# Side-chain swaps in a nanobody against a bacterial DUF4440 domain-containing protein

The binder covers a mixed surface on its target, a bacterial DUF4440 domain-containing protein. Strands and a helix supply largely hydrophobic side chains, interspersed with arginines, while loops add prolines and further charged groups.

Target sequence: MSLAPIGLALLLFSPQPQPQDQAPVPSPRDVASIEAVVAAVYDVISGPKGEPRDWDRFRSLFVPDARLIPVVVGPEGGATVRVLGVEDYILLADRAMAADGFFEREISRKVDRFGKLAHVFSTYESRRDEADLEPFARGINSFQLLDTGDGGWRVVTIYWDAERPDAPIPDAYLPPAAGPSPDRP

Starting nanobody: QVQLVESVGGLVQPGDSLRLSCAASGPNFDAYTIAWFRQVPGKEREFVSHILPKGFTSYADSVEGRFTISRDSAKRTVYLQMNTLAPEDTAAYYCAARLGADPLRIFFLDYLSWGQGTLVTVSS

The predicted pose of the binder on its target:
Amino acid sequence: MSLAPIGLALLLFSPQPQPQDQAPVPSPRDVASIEAVVAAVYDVISGPKGEPRDWDRFRSLFVPDARLIPVVVGPEGGATVRVLGVEDYILLADRAMAADGFFEREISRKVDRFGKLAHVFSTYESRRDEADLEPFARGINSFQLLDTGDGGWRVVTIYWDAERPDAPIPDAYLPPAAGPSPDRP
Amino acid sequence: QVQLVESVGGLVQPGDSLRLSCAASGPNFDAYTIAWFRQVPGKEREFVSHILPKGFTSYADSVEGRFTISRDSAKRTVYLQMNTLAPEDTAAYYCAARLGADPLRIFFLDYLSWGQGTLVTVSS
Repeated sequence: MSLAPIGLALLLFSPQPQPQDQAPVPSPRDVASIEAVVAAVYDVISGPKGEPRDWDRFRSLFVPDARLIPVVVGPEGGATVRVLGVEDYILLADRAMAADGFFEREISRKVDRFGKLAHVFSTYESRRDEADLEPFARGINSFQLLDTGDGGWRVVTIYWDAERPDAPIPDAYLPPAAGPSPDRP
Repeated sequence: QVQLVESVGGLVQPGDSLRLSCAASGPNFDAYTIAWFRQVPGKEREFVSHILPKGFTSYADSVEGRFTISRDSAKRTVYLQMNTLAPEDTAAYYCAARLGADPLRIFFLDYLSWGQGTLVTVSS
């Protein structure tokens, strides 16, 4: 019997869910630990001006229906939130990062874990160039993470706010021994 | 209270230039992110450009290379230089403000303080 009768060949070539229609599989290294998945989020969004980010890697770090939720603060101090899906975030980030380089890294973290959940209060710095002496922004990412077991860790939610003059980052969420000024002999 | 006041817009010809200004009142001007949005009747306000406190800028694809945003801290003013204007740039232009330096805030719901808007018409 021919392996490719018209009917069978059509079934073999029928539209199937494409890889882009399903969540990408993460590299095991990216999701092996709480530390790894948080670091992978920072790494994947970082890059020089004009470099496309690996958004499939980004997608692979999140559960389905994960949320990215910036706090929105007006100049008069009123606040609300904006709830984004992963694809909403990618669209906005890709546009916003095209004009300049963007590098974000963690400078401090606090971790709480119970069972399959973890919360990470991660203090970040953002720079236009990795070599910049001073960041242009700092803030705190509140990560909610899920231990999926065999599949590694995933982000359920990132909820964040940026430092402002009226809301400096408390010393408890800054690197230890950073002190009022660098130790200078 | 924070107030944002746009300059008077105008009627211009295709290919012309126009500069809009947004004067901001309120404390901590240097901590503001100022954005320009524009709106055609019946549509949502559309991101045009923003400038963060330390000079990080972003532009919508439709205006990149033609529009330039800048900040003058001494005058507490943000400018939008619009070059090579085309009929599709016809809209009400709004400045908006928020505190903080997150460059990913390019949607109109990310902003809680708004100017009254100013009309720019590019004749067809």

Numbering is sequential along each chain and follows no antibody scheme. All structures and binding outcomes here are computational estimates, and none has been measured.

At the start, the binder's CDR3 reaches target strand residues P70, R82 and W160 and the helix around L92. CDR2 rests against target R128 and F136, and CDR1 touches target P75 and P165. Each variant is made from the running best, initially this design, and compared with it.

## 1. F56->P

Consider F56->P in CDR2, which is predicted to worsen binding. The phenylalanine lies against target D100, R128 and F136. Proline removes the aromatic ring and constrains the backbone, either of which could matter, but the variant cannot be placed reliably on the target. F56 stays.

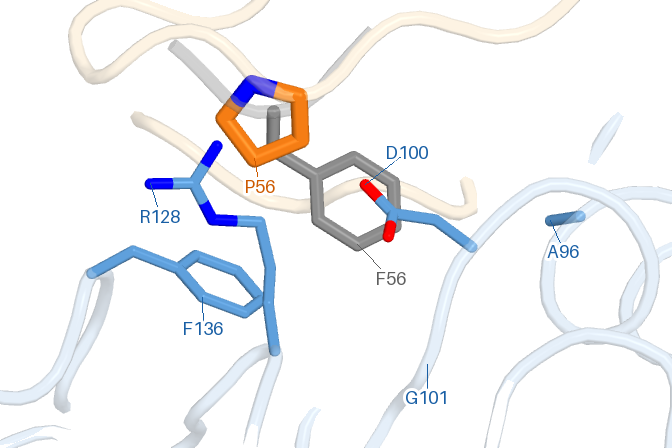
F56->P near target D100, R128 and F136, with the old side chain gray, the new one orange and target residues blue. Only one of the repeated predictions is pictured each time, with dashes for its possible hydrogen bonds; the discussion ignores those that don't recur across predictions.

## 2. Y32->H

Applied to the running best, Y32->H in CDR1 disfavors predicted binding. Tyrosine meets target P75, a common pairing of aromatic ring and proline. The smaller, more polar histidine may serve less well, although its contacts are uncertain. Y32 stays.

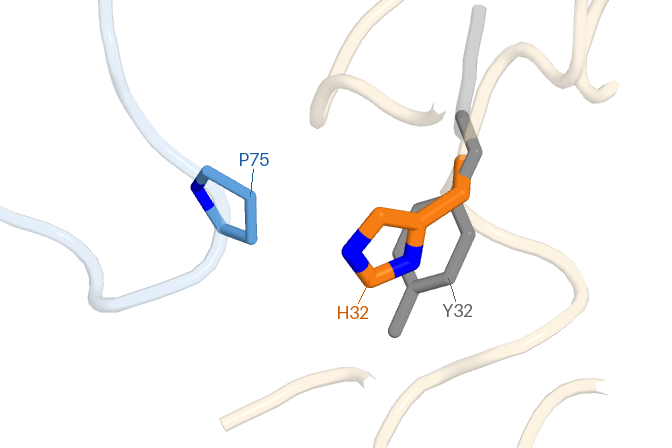
Y32->H beside target P75.

## 3. A31->T, L104->Y and Y111->M

Computed affinity following A31->T in CDR1, with L104->Y and Y111->M in CDR3, turns out lower. Beforehand, A31 touches target P165, L104 sits against target Y89, A93 and M97, and Y111 grazes target V72. Tyrosine might crowd the helix, but no dependable arrangement emerges and no swap can be singled out. All are dropped.

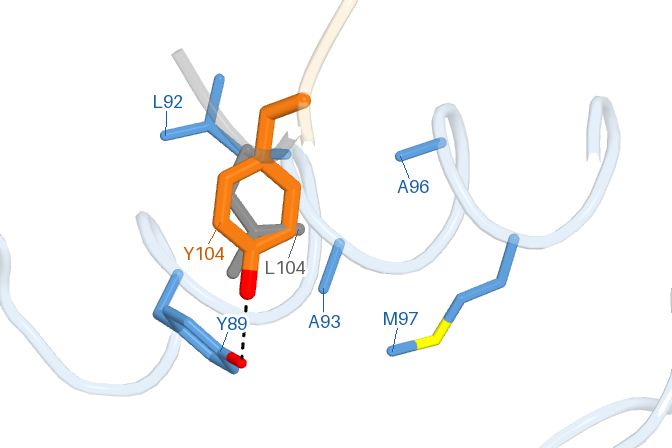
L104->Y among target Y89, A93 and M97.

## 4. R105->L

As for R105->L in CDR3, the binder is predicted to end up binding better. Leucine keeps the contact with target P70 but gives up arginine's hydrogen bond to the target V71 backbone. A nonpolar side chain plausibly suits this hydrophobic strand.

The binder also shifts. Its H50 gains a hydrogen bond to target R128 and its L104 reaches target L92 and W160, while its V2 and L99 leave target P75 and V2 loses a backbone hydrogen bond to target E76. This variant becomes the running best.

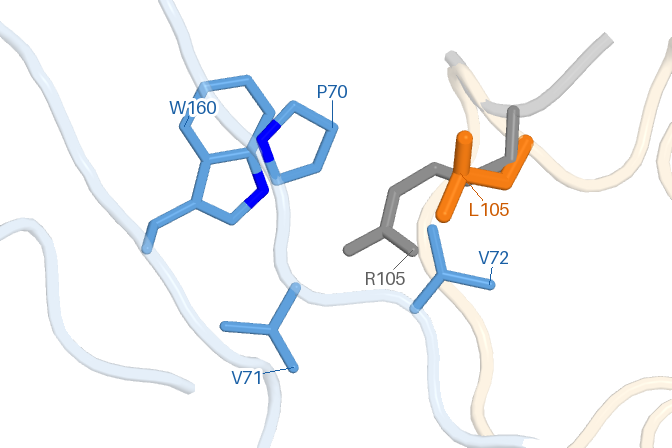
R105->L near target P70, V71, V72 and W160.

## 5. N28->T, L105->I and Y111->Q

Consider N28->T in CDR1 with L105->I and Y111->Q in CDR3, which together greatly improve predicted binding. Position 28 has no stable target contact before or after. I105 retains target P70 and adds V72, while Q111 settles against that valine, where tyrosine had no lasting contact.

Binder F108 also gains target P70 and V72, although H50 loses its hydrogen bond and L112 leaves target G74 and P75. Fuller coverage of the hydrophobic strand may explain the gain, but no swap is isolated. All three carry forward.

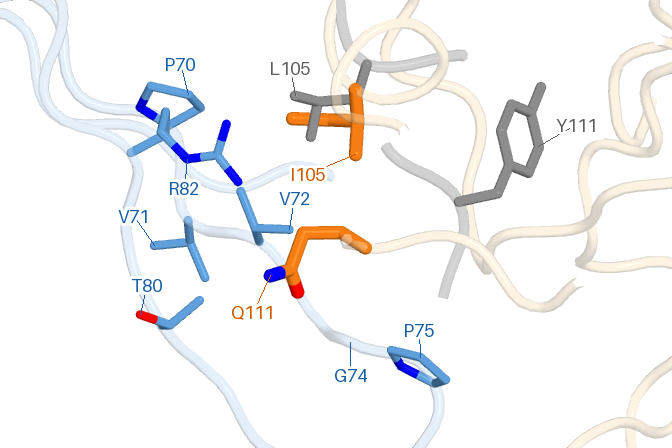
L105->I and Y111->Q around target P70, V72 and R82.

## 6. D110->E

Applied to the running best, D110->E in CDR3 is expected to weaken binding. Both acids form a salt bridge with target R82, so the contacts do not explain the difference. The longer glutamate may simply fit the spacing less comfortably. D110 stays.

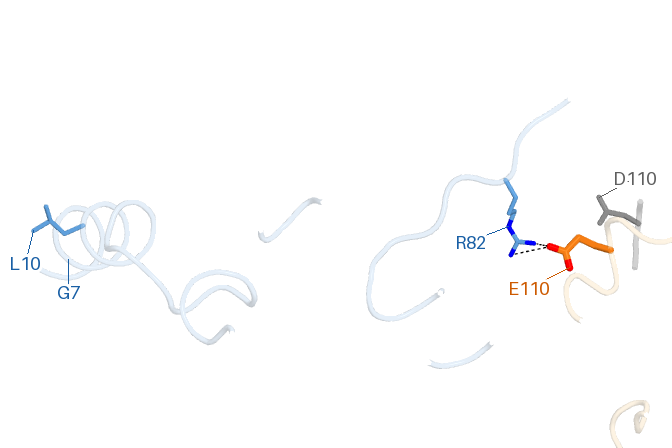
D110->E with target R82, G7 and L10.

## 7. H50->W

Predicted affinity following H50->W in CDR2 turns out about the same. Histidine only brushes target R128, and tryptophan brushes both D100 and R128. The larger ring apparently adds little useful packing, and the swap is not kept.

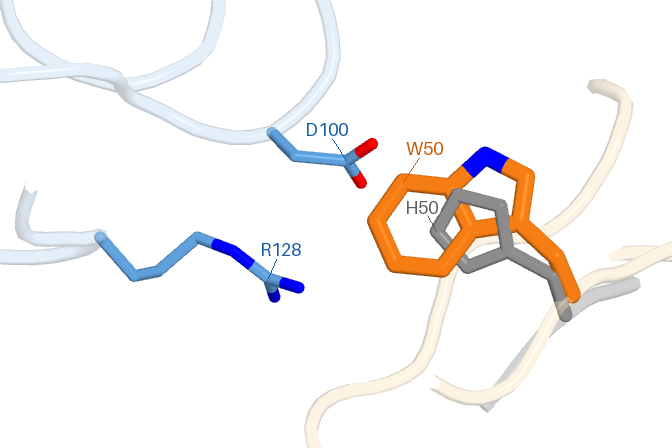
H50->W near target D100 and R128.

## 8. D110->I

As for D110->I in CDR3, the modelled binder ends up binding far worse. Isoleucine still touches target R82 but cannot form the salt bridge. Binder L104 also loses target L92 and W160, and I105 loses target V72. The charge pair may therefore help position the wider loop. D110 is retained.

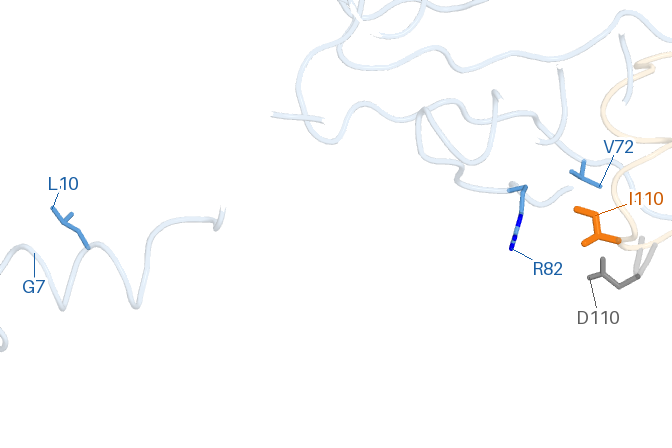
D110->I near target R82 and V72.

## 9. D102->N

Consider D102->N in CDR3, which sharply worsens predicted binding. Aspartate hydrogen-bonds to target W160, whereas asparagine only skims P70, V71 and W160. Binder P103 and I105 also lose target F136 and P70, respectively. Because the two side chains are similar in size, the carboxylate's charge or its strength as a hydrogen-bond acceptor probably matters. D102 stays.

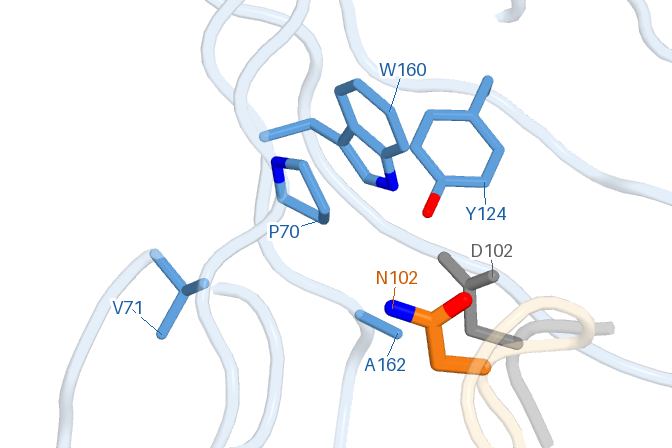
D102->N among target P70, V71 and W160.

## 10. R98->Y

Applied to the running best, R98->Y in CDR3 favors computed binding. Neither residue makes a persistent target contact. Elsewhere, binder H50 regains its hydrogen bond to target R128, and I105 loses target P70. These changes give no clear explanation, though an indirect effect on loop shape is possible. This variant becomes the running best.

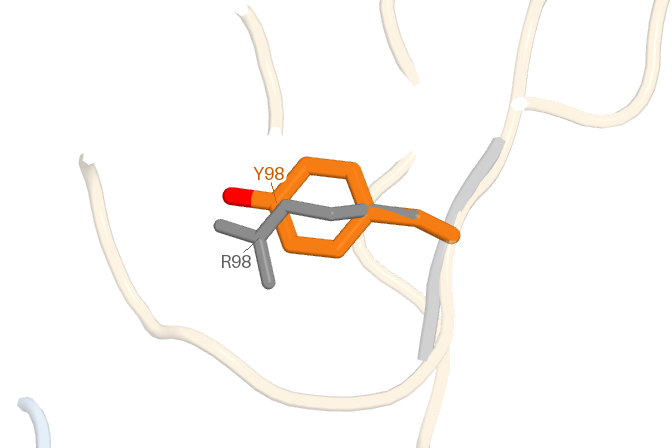
R98->Y, with no target residue close enough to draw.

## 11. F108->Y

Modelled affinity following F108->Y in CDR3 turns out much lower. Phenylalanine nestles among target P70, V72, R82 and L92. Tyrosine keeps all but P70, and binder H50 loses its bond to target R128. The added hydroxyl is probably hard to accommodate in this largely nonpolar site. F108 stays.

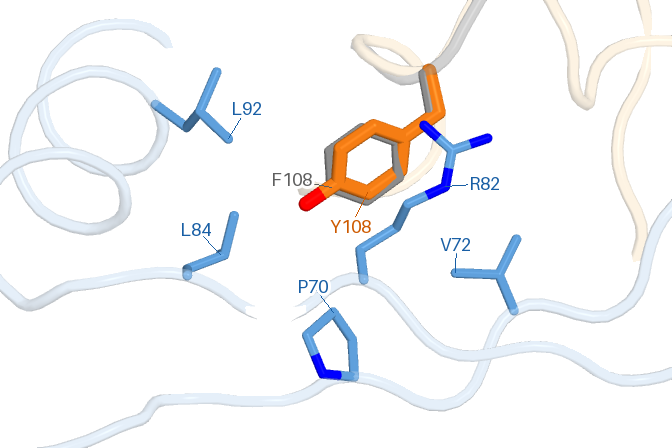
F108->Y among target P70, V72, R82, L84 and L92.

## 12. H50->D

As for H50->D in CDR2, the binder is predicted to bind about as well as before. Aspartate loses histidine's hydrogen bond to target R128 and finds no steady partner. However, binder S58 takes up a bond to R128 and L99 gains target V73, which may compensate. The running best keeps H50.

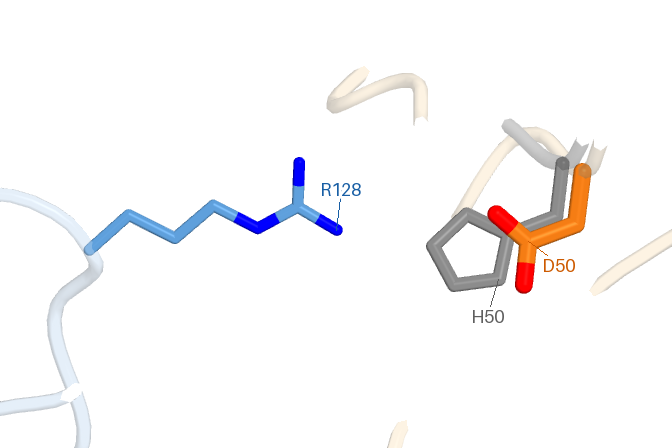
H50->D beside target R128.

## 13. S58->P, A101->Y and F107->W

Consider S58->P in CDR2 with A101->Y and F107->W in CDR3, a combination predicted to worsen binding greatly. Proline forfeits serine's hydrogen bond to target D100. Y101 reaches target E163 and P165, where alanine only grazed F136 and A137. W107 keeps target L92 and A96 but loses R95.

Binder K54 gains packing against target F136, but H50 and T57 both lose hydrogen bonds to target R128. Disruption of these CDR2 bonds is a plausible cause, though the swaps cannot be separated. None is kept.

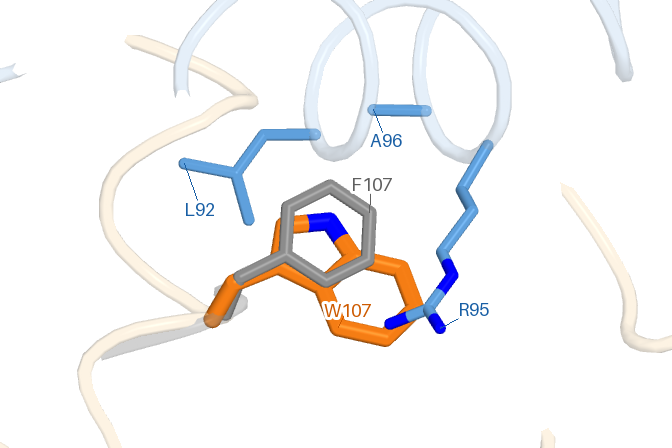
F107->W against target L92, R95 and A96.

## 14. K54->L, F107->I and Q111->V

Applied to the running best, K54->L in CDR2 with F107->I and Q111->V in CDR3 strongly disfavors predicted binding. Beforehand, K54 hydrogen-bonds to the target P135 backbone, F107 covers target L92, R95 and A96, and Q111 meets target V72. The variant's placement is too uncertain to show which contacts survive or which swap matters. All are dropped.

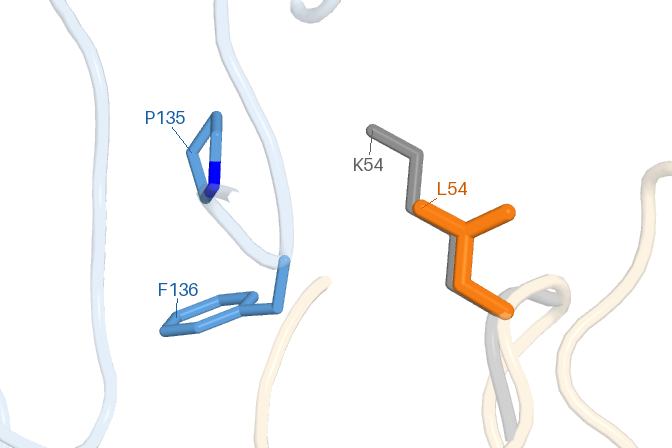
K54->L near target P135 and F136, with the variant laid onto the earlier design's pose.

## 15. A31->G, L104->E and F107->W

Computed affinity following A31->G in CDR1, with L104->E and F107->W in CDR3, turns out essentially unchanged. Glycine loosens the contact with target P165, E104 keeps target L92 but loses Y89 and W160, and W107 keeps target L92 and R95 but loses A96.

Binder K54 also loses its bond to target P135. Renewed contacts from binder V2 to target P75 and E76 may offset these losses. The running best is retained.

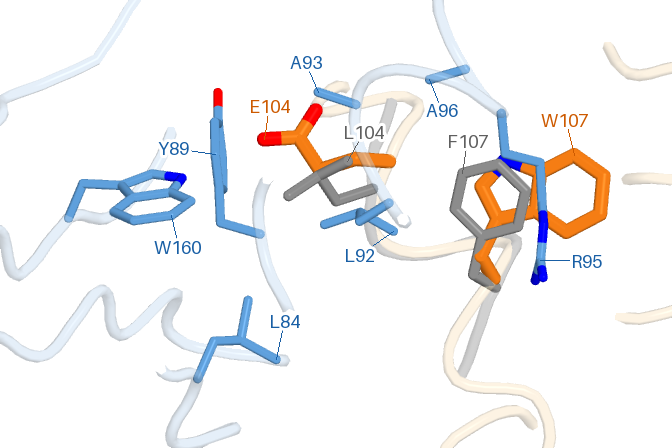
L104->E and F107->W near target Y89, L92, R95, A96 and W160.

## The overall best and what the target favors

The overall best is variant 10, which carries N28->T, R98->Y, R105->I and Y111->Q relative to the start. It is predicted to bind far better than the starting nanobody, and its interface is modelled with confidence.

Final sequence: QVQLVESVGGLVQPGDSLRLSCAASGPTFDAYTIAWFRQVPGKEREFVSHILPKGFTSYADSVEGRFTISRDSAKRTVYLQMNTLAPEDTAAYYCAAYLGADPLIIFFLDQLSWGQGTLVTVSS

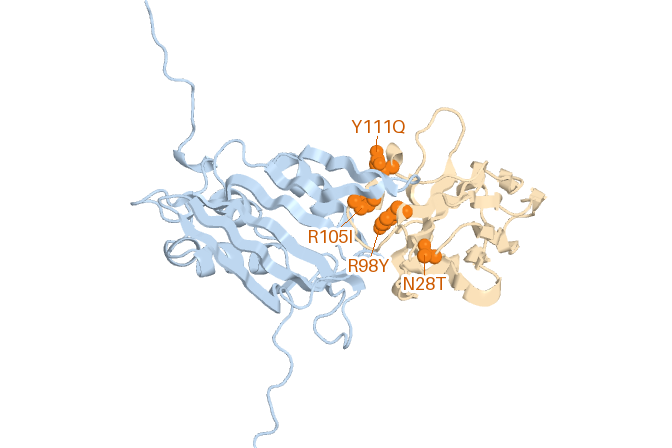
The final complex, with the target pale blue, the binder pale orange and side chains that differ from the start as orange spheres.

The predictions favor a CDR3 that covers the target's hydrophobic strand and helix. Phenylalanine at binder position 108 spans target P70, V72 and L92, and an aliphatic residue at 105 is preferred to arginine. I105 and Q111 both meet target V72, while L104 and F107 cover the helix, although the latter pair can change in at least one combination. Tyrosine at 98 appears to help indirectly.

The favored polar anchors are aspartates at binder positions 102 and 110, facing target W160 and R82. CDR2 contributes the aromatic F56 against target R128 and F136, along with nearby hydrogen bonds, while its position 50 tolerates quite different side chains.

The predictions argue against asparagine at 102, a longer acid or a hydrophobic residue at 110, a hydroxyl on the ring at 108, proline at 56 and histidine at 32. Even conservative swaps can be costly at these contacts.